A nanobody against a ribosome-associated protein from Mycoplasmatota

The target, which may be one domain of the full protein, is: MKIVRIDTEFITLGQFLKFTGLIDSGAMAKVFLQDHFVLINGEKEQRRGKKLYPGTQLSINNEVFRVESQ

The starting nanobody is: QVQLQESGGGLVQPGGSLRLSCAASGDISGILRVGWYRQAPGHQRELVAVKYVISRTNYTESVKGRFTISRDNARKMVYLQMNSLKPEDTAVYYCNAADLIFRPNDYDEYNYWGQGTQVTVSS

Residues are numbered sequentially along each chain, not by an antibody scheme. All structures and binding effects here are model predictions, and experiments might show something different.

The starting design meets the target with all three binding loops. CDR1 and CDR3 form backbone hydrogen bonds along the target's N-terminal strand and the loop after it, and both lean on its helical F19. CDR2 covers the target's G21 to D24 loop and reaches E63 and F65 on nearby strand surface. The binder's R56, D99 and R103 form salt bridges with the target's D24, R5 and D7, respectively. Each step is compared with the reference, the best design so far.

Step 1. The swaps are L32F, I54V and F102S. In CDR1, L32 rests on the target's F19, and in CDR2, I54 touches L22, E63 and F65. In CDR3, F102 lies against I6, T8, I11, Q15 and F19, its backbone bonded to R5 and D7. The predicted effect is strongly negative, and no reliable pose emerges. Losing the well-enclosed phenyl ring is a plausible cause, though the swaps cannot be separated.

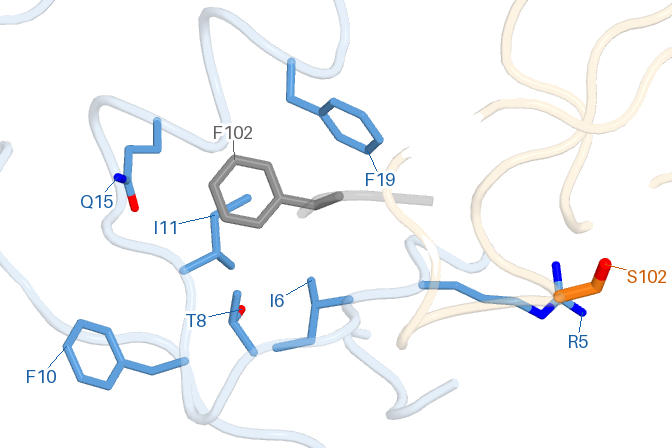
F102S, overlaid on the earlier pose near the target's I6, I11 and F19, with the old side chain gray, the new one orange and target residues blue. Here and below, any dashes link polar atoms that lie close in one sampled model; a bond that most other predictions lack is treated as absent in the text.

Step 2. L32I, Y52V and D99Y alter one residue in each loop. L32 touches the target's F19, Y52 covers G21, and D99 pairs with R5. Predicted affinity is lower, and the placement becomes uncertain. Removing the salt bridge or reshaping either packing contact could be responsible.

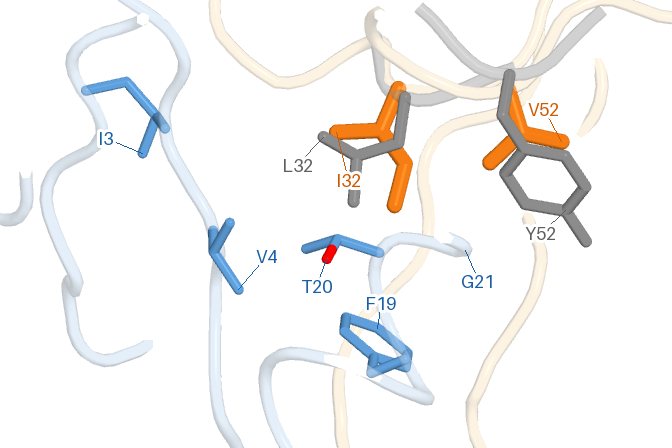
Y52V and L32I beside the target's V4, F19, T20 and G21.

Step 3. I101N changes a CDR3 residue that lies against the target's R5, I6 and Q70. The swap is predicted to be severely damaging, leaving no dependable pose. Asparagine lacks isoleucine's methyl groups and branching next to the backbone, which may matter for both packing and loop shape.

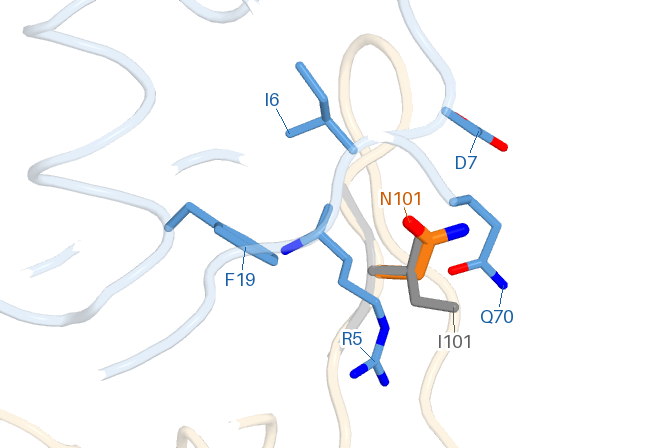
I101N near the target's R5, I6 and Q70.

Step 4. I101T replaces the same isoleucine, again beside the target's R5, I6 and Q70. This is predicted to be tolerated, with no clear gain, so the reference stays. Threonine keeps those contacts. Since it is polar but beta-branched, shape probably matters more here than strict hydrophobicity.

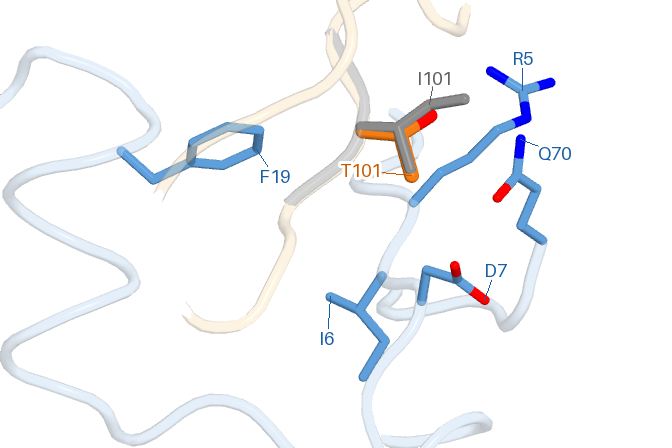
I101T near the target's R5, I6 and Q70.

Step 5. P104S removes a CDR3 proline that rests on the target's T8. Predicted affinity is about the same, and the swap is not kept. Serine only grazes T8, and the binder's I54 loses touch with E63, suggesting that neither contact contributes much.

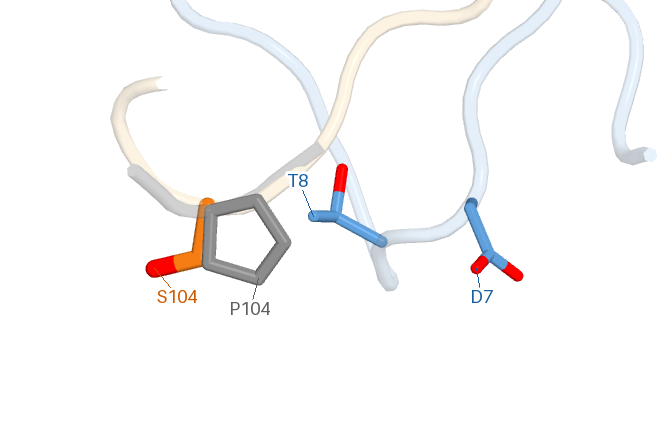
P104S beside the target's D7 and T8.

Step 6. S29F enlarges a CDR1 residue whose backbone bonds to that of the target's I3. The variant is less likely to bind, by the model, and has no settled pose. A bulky ring may disturb the close approach that backbone pairing requires.

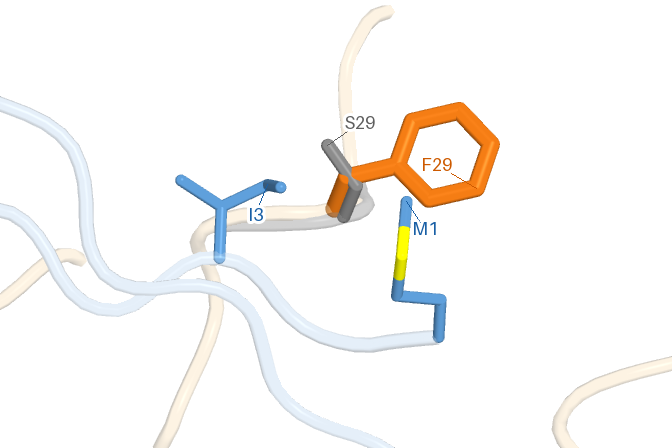
S29F beside the target's M1 and I3.

Step 7. L32Q puts an amide in place of the leucine touching the target's F19. It is expected to reduce affinity sharply, and the complex cannot be placed with confidence. Burying a polar group here is probably costly. Phenylalanine and isoleucine also appear in weaker variants, so leucine's shape may matter too, although neither is tested alone.

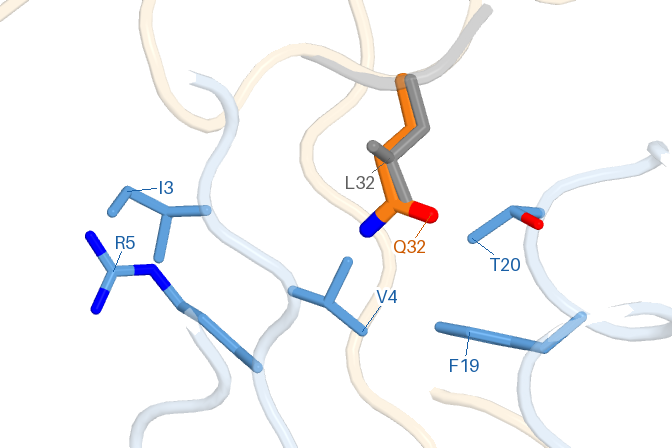
L32Q near the target's V4, F19 and T20.

Step 8. G30S, V53P and I54L come together. In CDR1, G30 skims the target's I3 and R5. In CDR2, V53 has no lasting contact, while I54 touches L22, E63 and F65. The predicted effect is strongly positive, and this becomes the reference. S30 now meets R5, P53 rests on F65, and L54 lies against L22, I60 and E63, with a backbone hydrogen bond to E63. The binder's R56 adds contacts with G21 and L22, and its L32 shifts from F19 to K2. CDR2 seems better seated on this largely nonpolar patch, but no single swap can be credited.

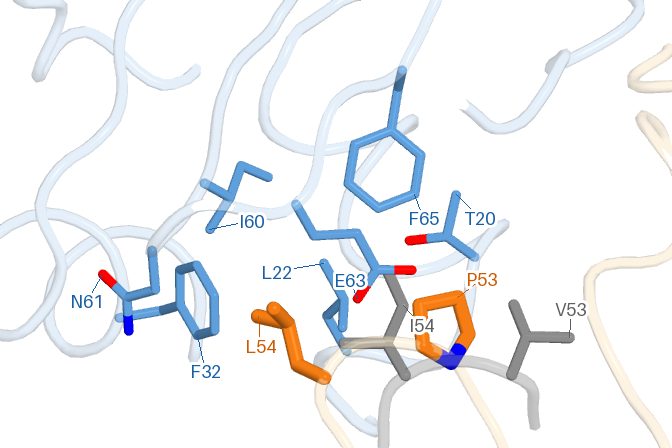
I54L and V53P near the target's L22, I60, E63 and F65.

Step 9. The swaps are S30G, I101T and R103K. In the reference, S30 touches the target's R5, I101 touches R5 and Q70, and R103 only brushes D7 and T8. The predicted effect is neutral, and none is retained. G30 loses R5, T101 adds I6, and K103 forms a salt bridge with D7. Gains and losses may cancel, or all may be small.

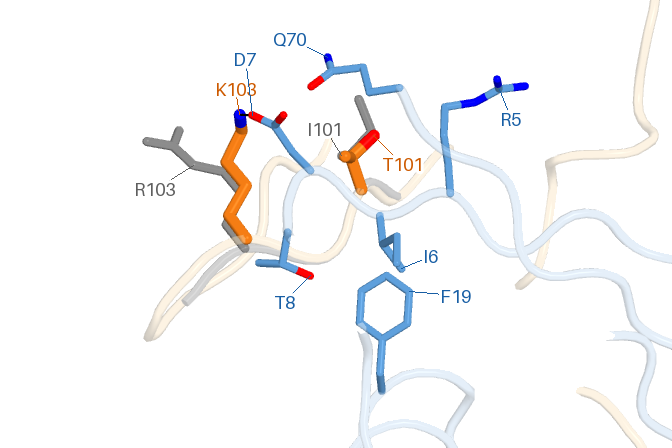
I101T and R103K near the target's R5, I6, D7 and Q70.

Step 10. I31Y, L54Y and F102Q span all three loops. I31 hardly reaches the target's K2, L54 sits against L22, I60 and E63, and F102 fills the site between I6, I11 and F19. Predicted affinity is far lower, with no trustworthy pose. Crowding at position 54 and a polar group at 102 are both possible causes, and Y31 may contribute.

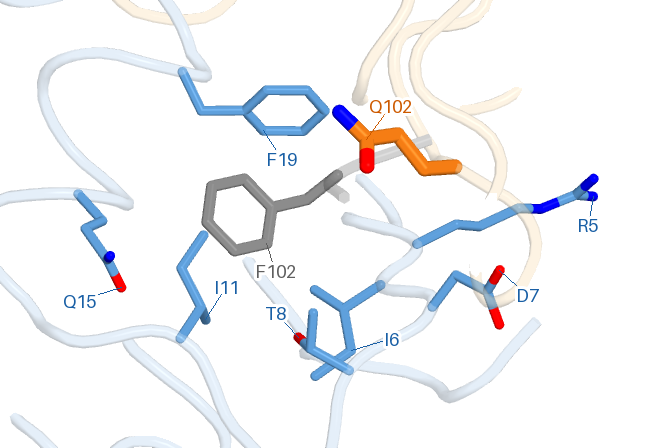
F102Q, overlaid on the earlier pose among the target's I6, I11, Q15 and F19.

Step 11. S29Y, I31V and L54N are combined. S29 pairs with the backbone of the target's I3, I31 grazes K2, and L54 touches L22, I60 and E63. By the model, this variant is much less likely to bind, and its pose is unresolved. The ring at 29 recalls step 6, and asparagine should suit L22 and I60 poorly, but the blame cannot be divided.

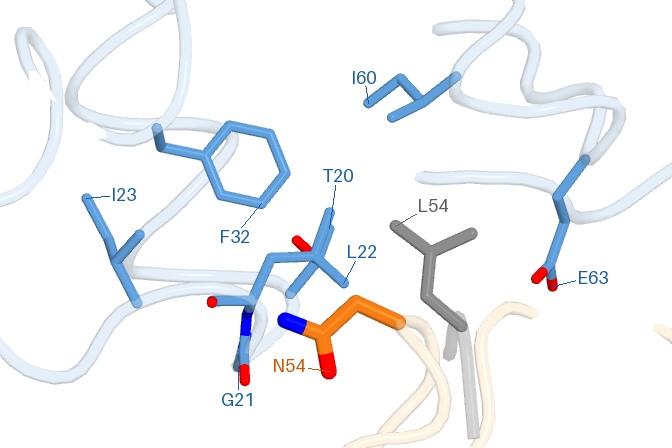
L54N, overlaid on the earlier pose near the target's L22, I60 and E63.

Step 12. D106G removes an acidic CDR3 side chain that has no persistent target contact. The swap is predicted to be advantageous and joins the reference. G106 makes no steady contact either, although the binder's P53 now touches the target's T20. Glycine may ease the loop's turn, but the local contacts do not explain the gain.

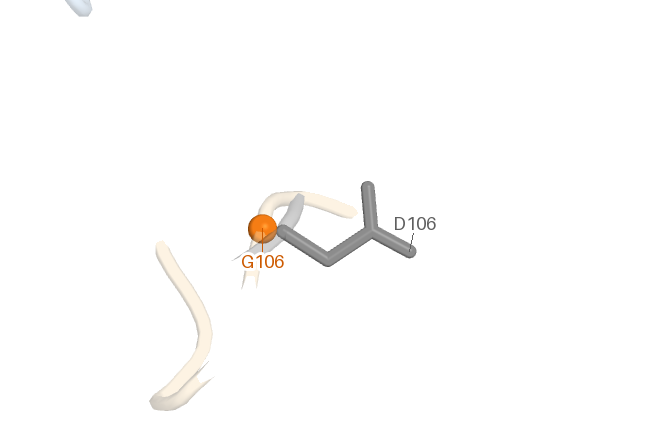
D106G, with no target residue close enough to draw.

Step 13. The swaps are N58K, I101T and R103K. N58, in CDR2, has no stable contact, I101 touches the target's R5 and Q70, and R103 now pairs with D7. Together they are expected to enhance affinity, and all are carried forward. K58 joins R56 in bridging to the target's D24, T101 adds I6, and K103 keeps the D7 bridge, while P53 loses T20. The new charge pair is a plausible source of the gain, given step 9, but N58K is never tested alone.

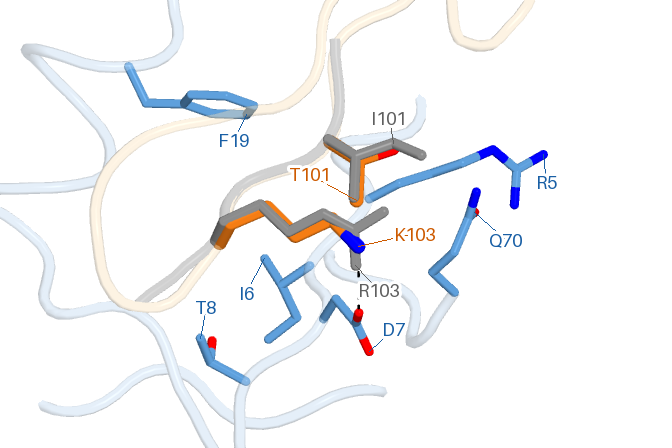
I101T and R103K beside the target's R5, I6, D7 and Q70.

Step 14. I31V trims one carbon from a CDR1 residue that scarcely meets the target's K2. Predicted affinity is much lower. Valine grazes K2 just as lightly, so target contacts offer no explanation. Isoleucine may instead support the loop from within.

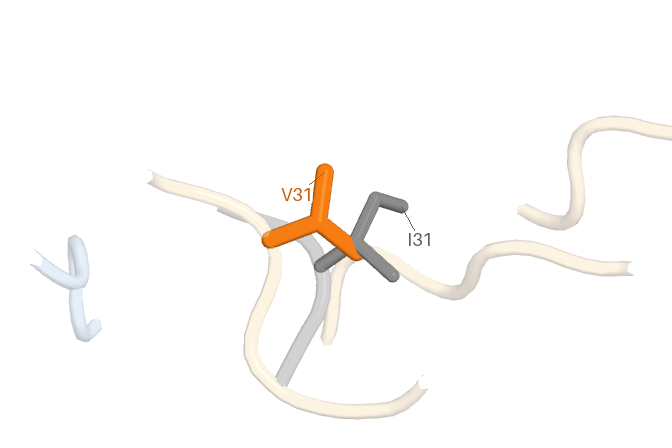
I31V, with no target residue near enough to show.

Step 15. F102L replaces the ring lying against the target's I6, T8, I11, Q15 and F19. The predicted effect is strongly negative. Leucine keeps I11 and F19 and reaches V4 and F16, but loses the other packing and the backbone bond to D7. Among other shifts, the binder's L100 leaves F19, its T101 leaves R5, and its D108 approaches the like-charged D7. Hydrophobicity alone seems insufficient, with the ring probably holding CDR3 in position.

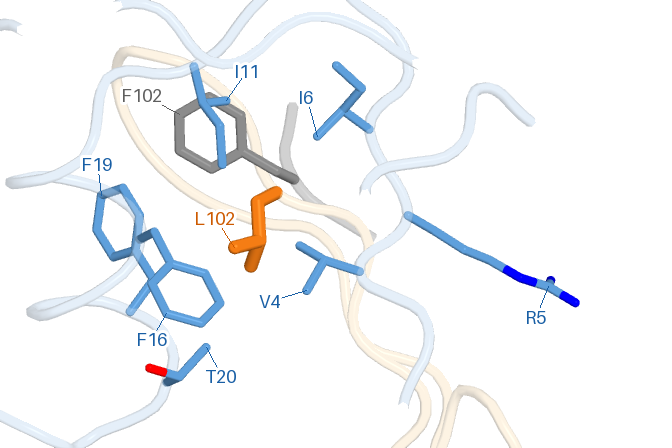
F102L among the target's V4, I11, F16 and F19.

Step 16. L54R introduces a charge where leucine touches the target's L22, I60 and E63. It is predicted to be highly damaging. Arginine keeps L22, reaches N61 and hydrogen-bonds to H36, but gives up I60 and E63, including the backbone bond. The new polar contact apparently cannot replace leucine's close fit.

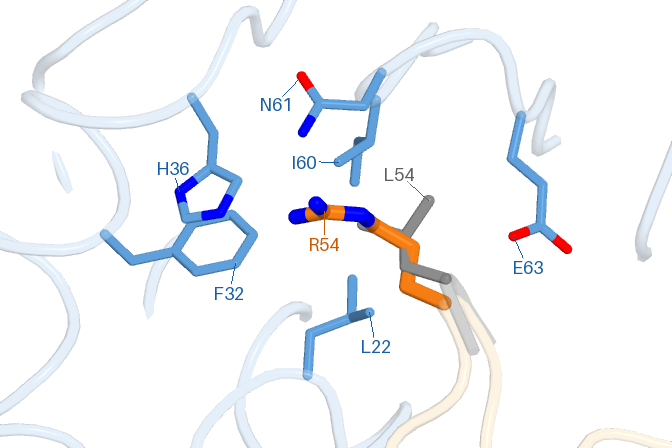
L54R near the target's L22, H36, I60, N61 and E63.

Step 17. S55D changes a CDR2 serine that initially bonds to the backbone of the target's G21 but has no steady contact in the reference. Predicted affinity is higher, and the swap is kept. D55 makes no lasting target contact either, so the reason is unclear. It may stabilize the loop's own conformation.

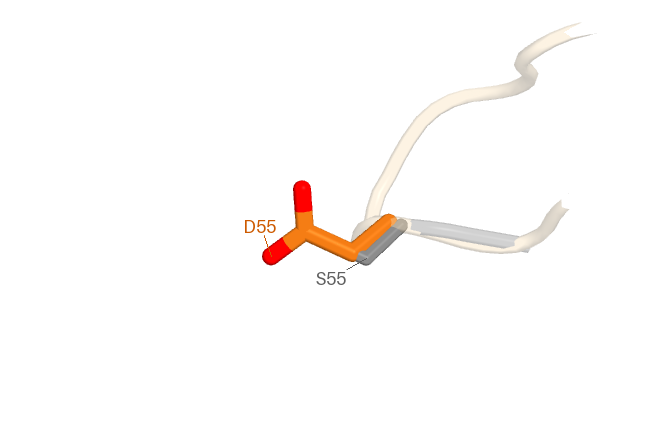
S55D, with no target residue close enough to appear.

The best design comes from step 17 and carries G30S, V53P, I54L, S55D, N58K, I101T, R103K and D106G. Its modelled interface is confident, and it is far more likely to bind than the start, by the model.

Its sequence is: QVQLQESGGGLVQPGGSLRLSCAASGDISSILRVGWYRQAPGHQRELVAVKYPLDRTKYTESVKGRFTISRDNARKMVYLQMNSLKPEDTAVYYCNAADLTFKPNGYDEYNYWGQGTQVTVSS

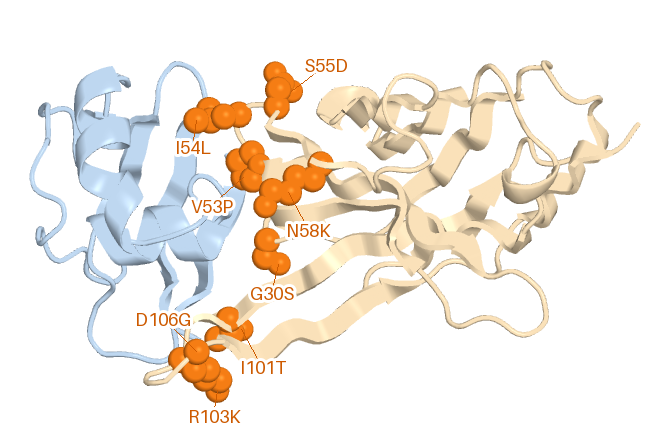
The whole final complex, with the target pale blue, the binder pale orange and side chains that differ from the start as orange spheres.

Against this target, the predictions favor backbone pairing along the N-terminal strand, supported by closely fitting nonpolar side chains. The binder's position 102 prefers phenylalanine against the target's I6, I11 and F19. Position 54 prefers leucine against L22 and I60, with proline at 53 on F65. Leucine at 32, which finally touches K2, V4 and T20, is worth keeping, as is isoleucine at 31. Position 29 seems to need a small side chain, and 101 a beta-branched one.

Around this core, the favored design matches charges: its R56 and K58 face the target's D24, its K103 faces D7, and its D99 faces R5. Glycine at 106 and aspartate at 55 help in the predictions without steady target contact. The model argues against aromatic bulk at 29, amides at 32 or 101, arginine at 54, and even conservative trimming at 31 or 102.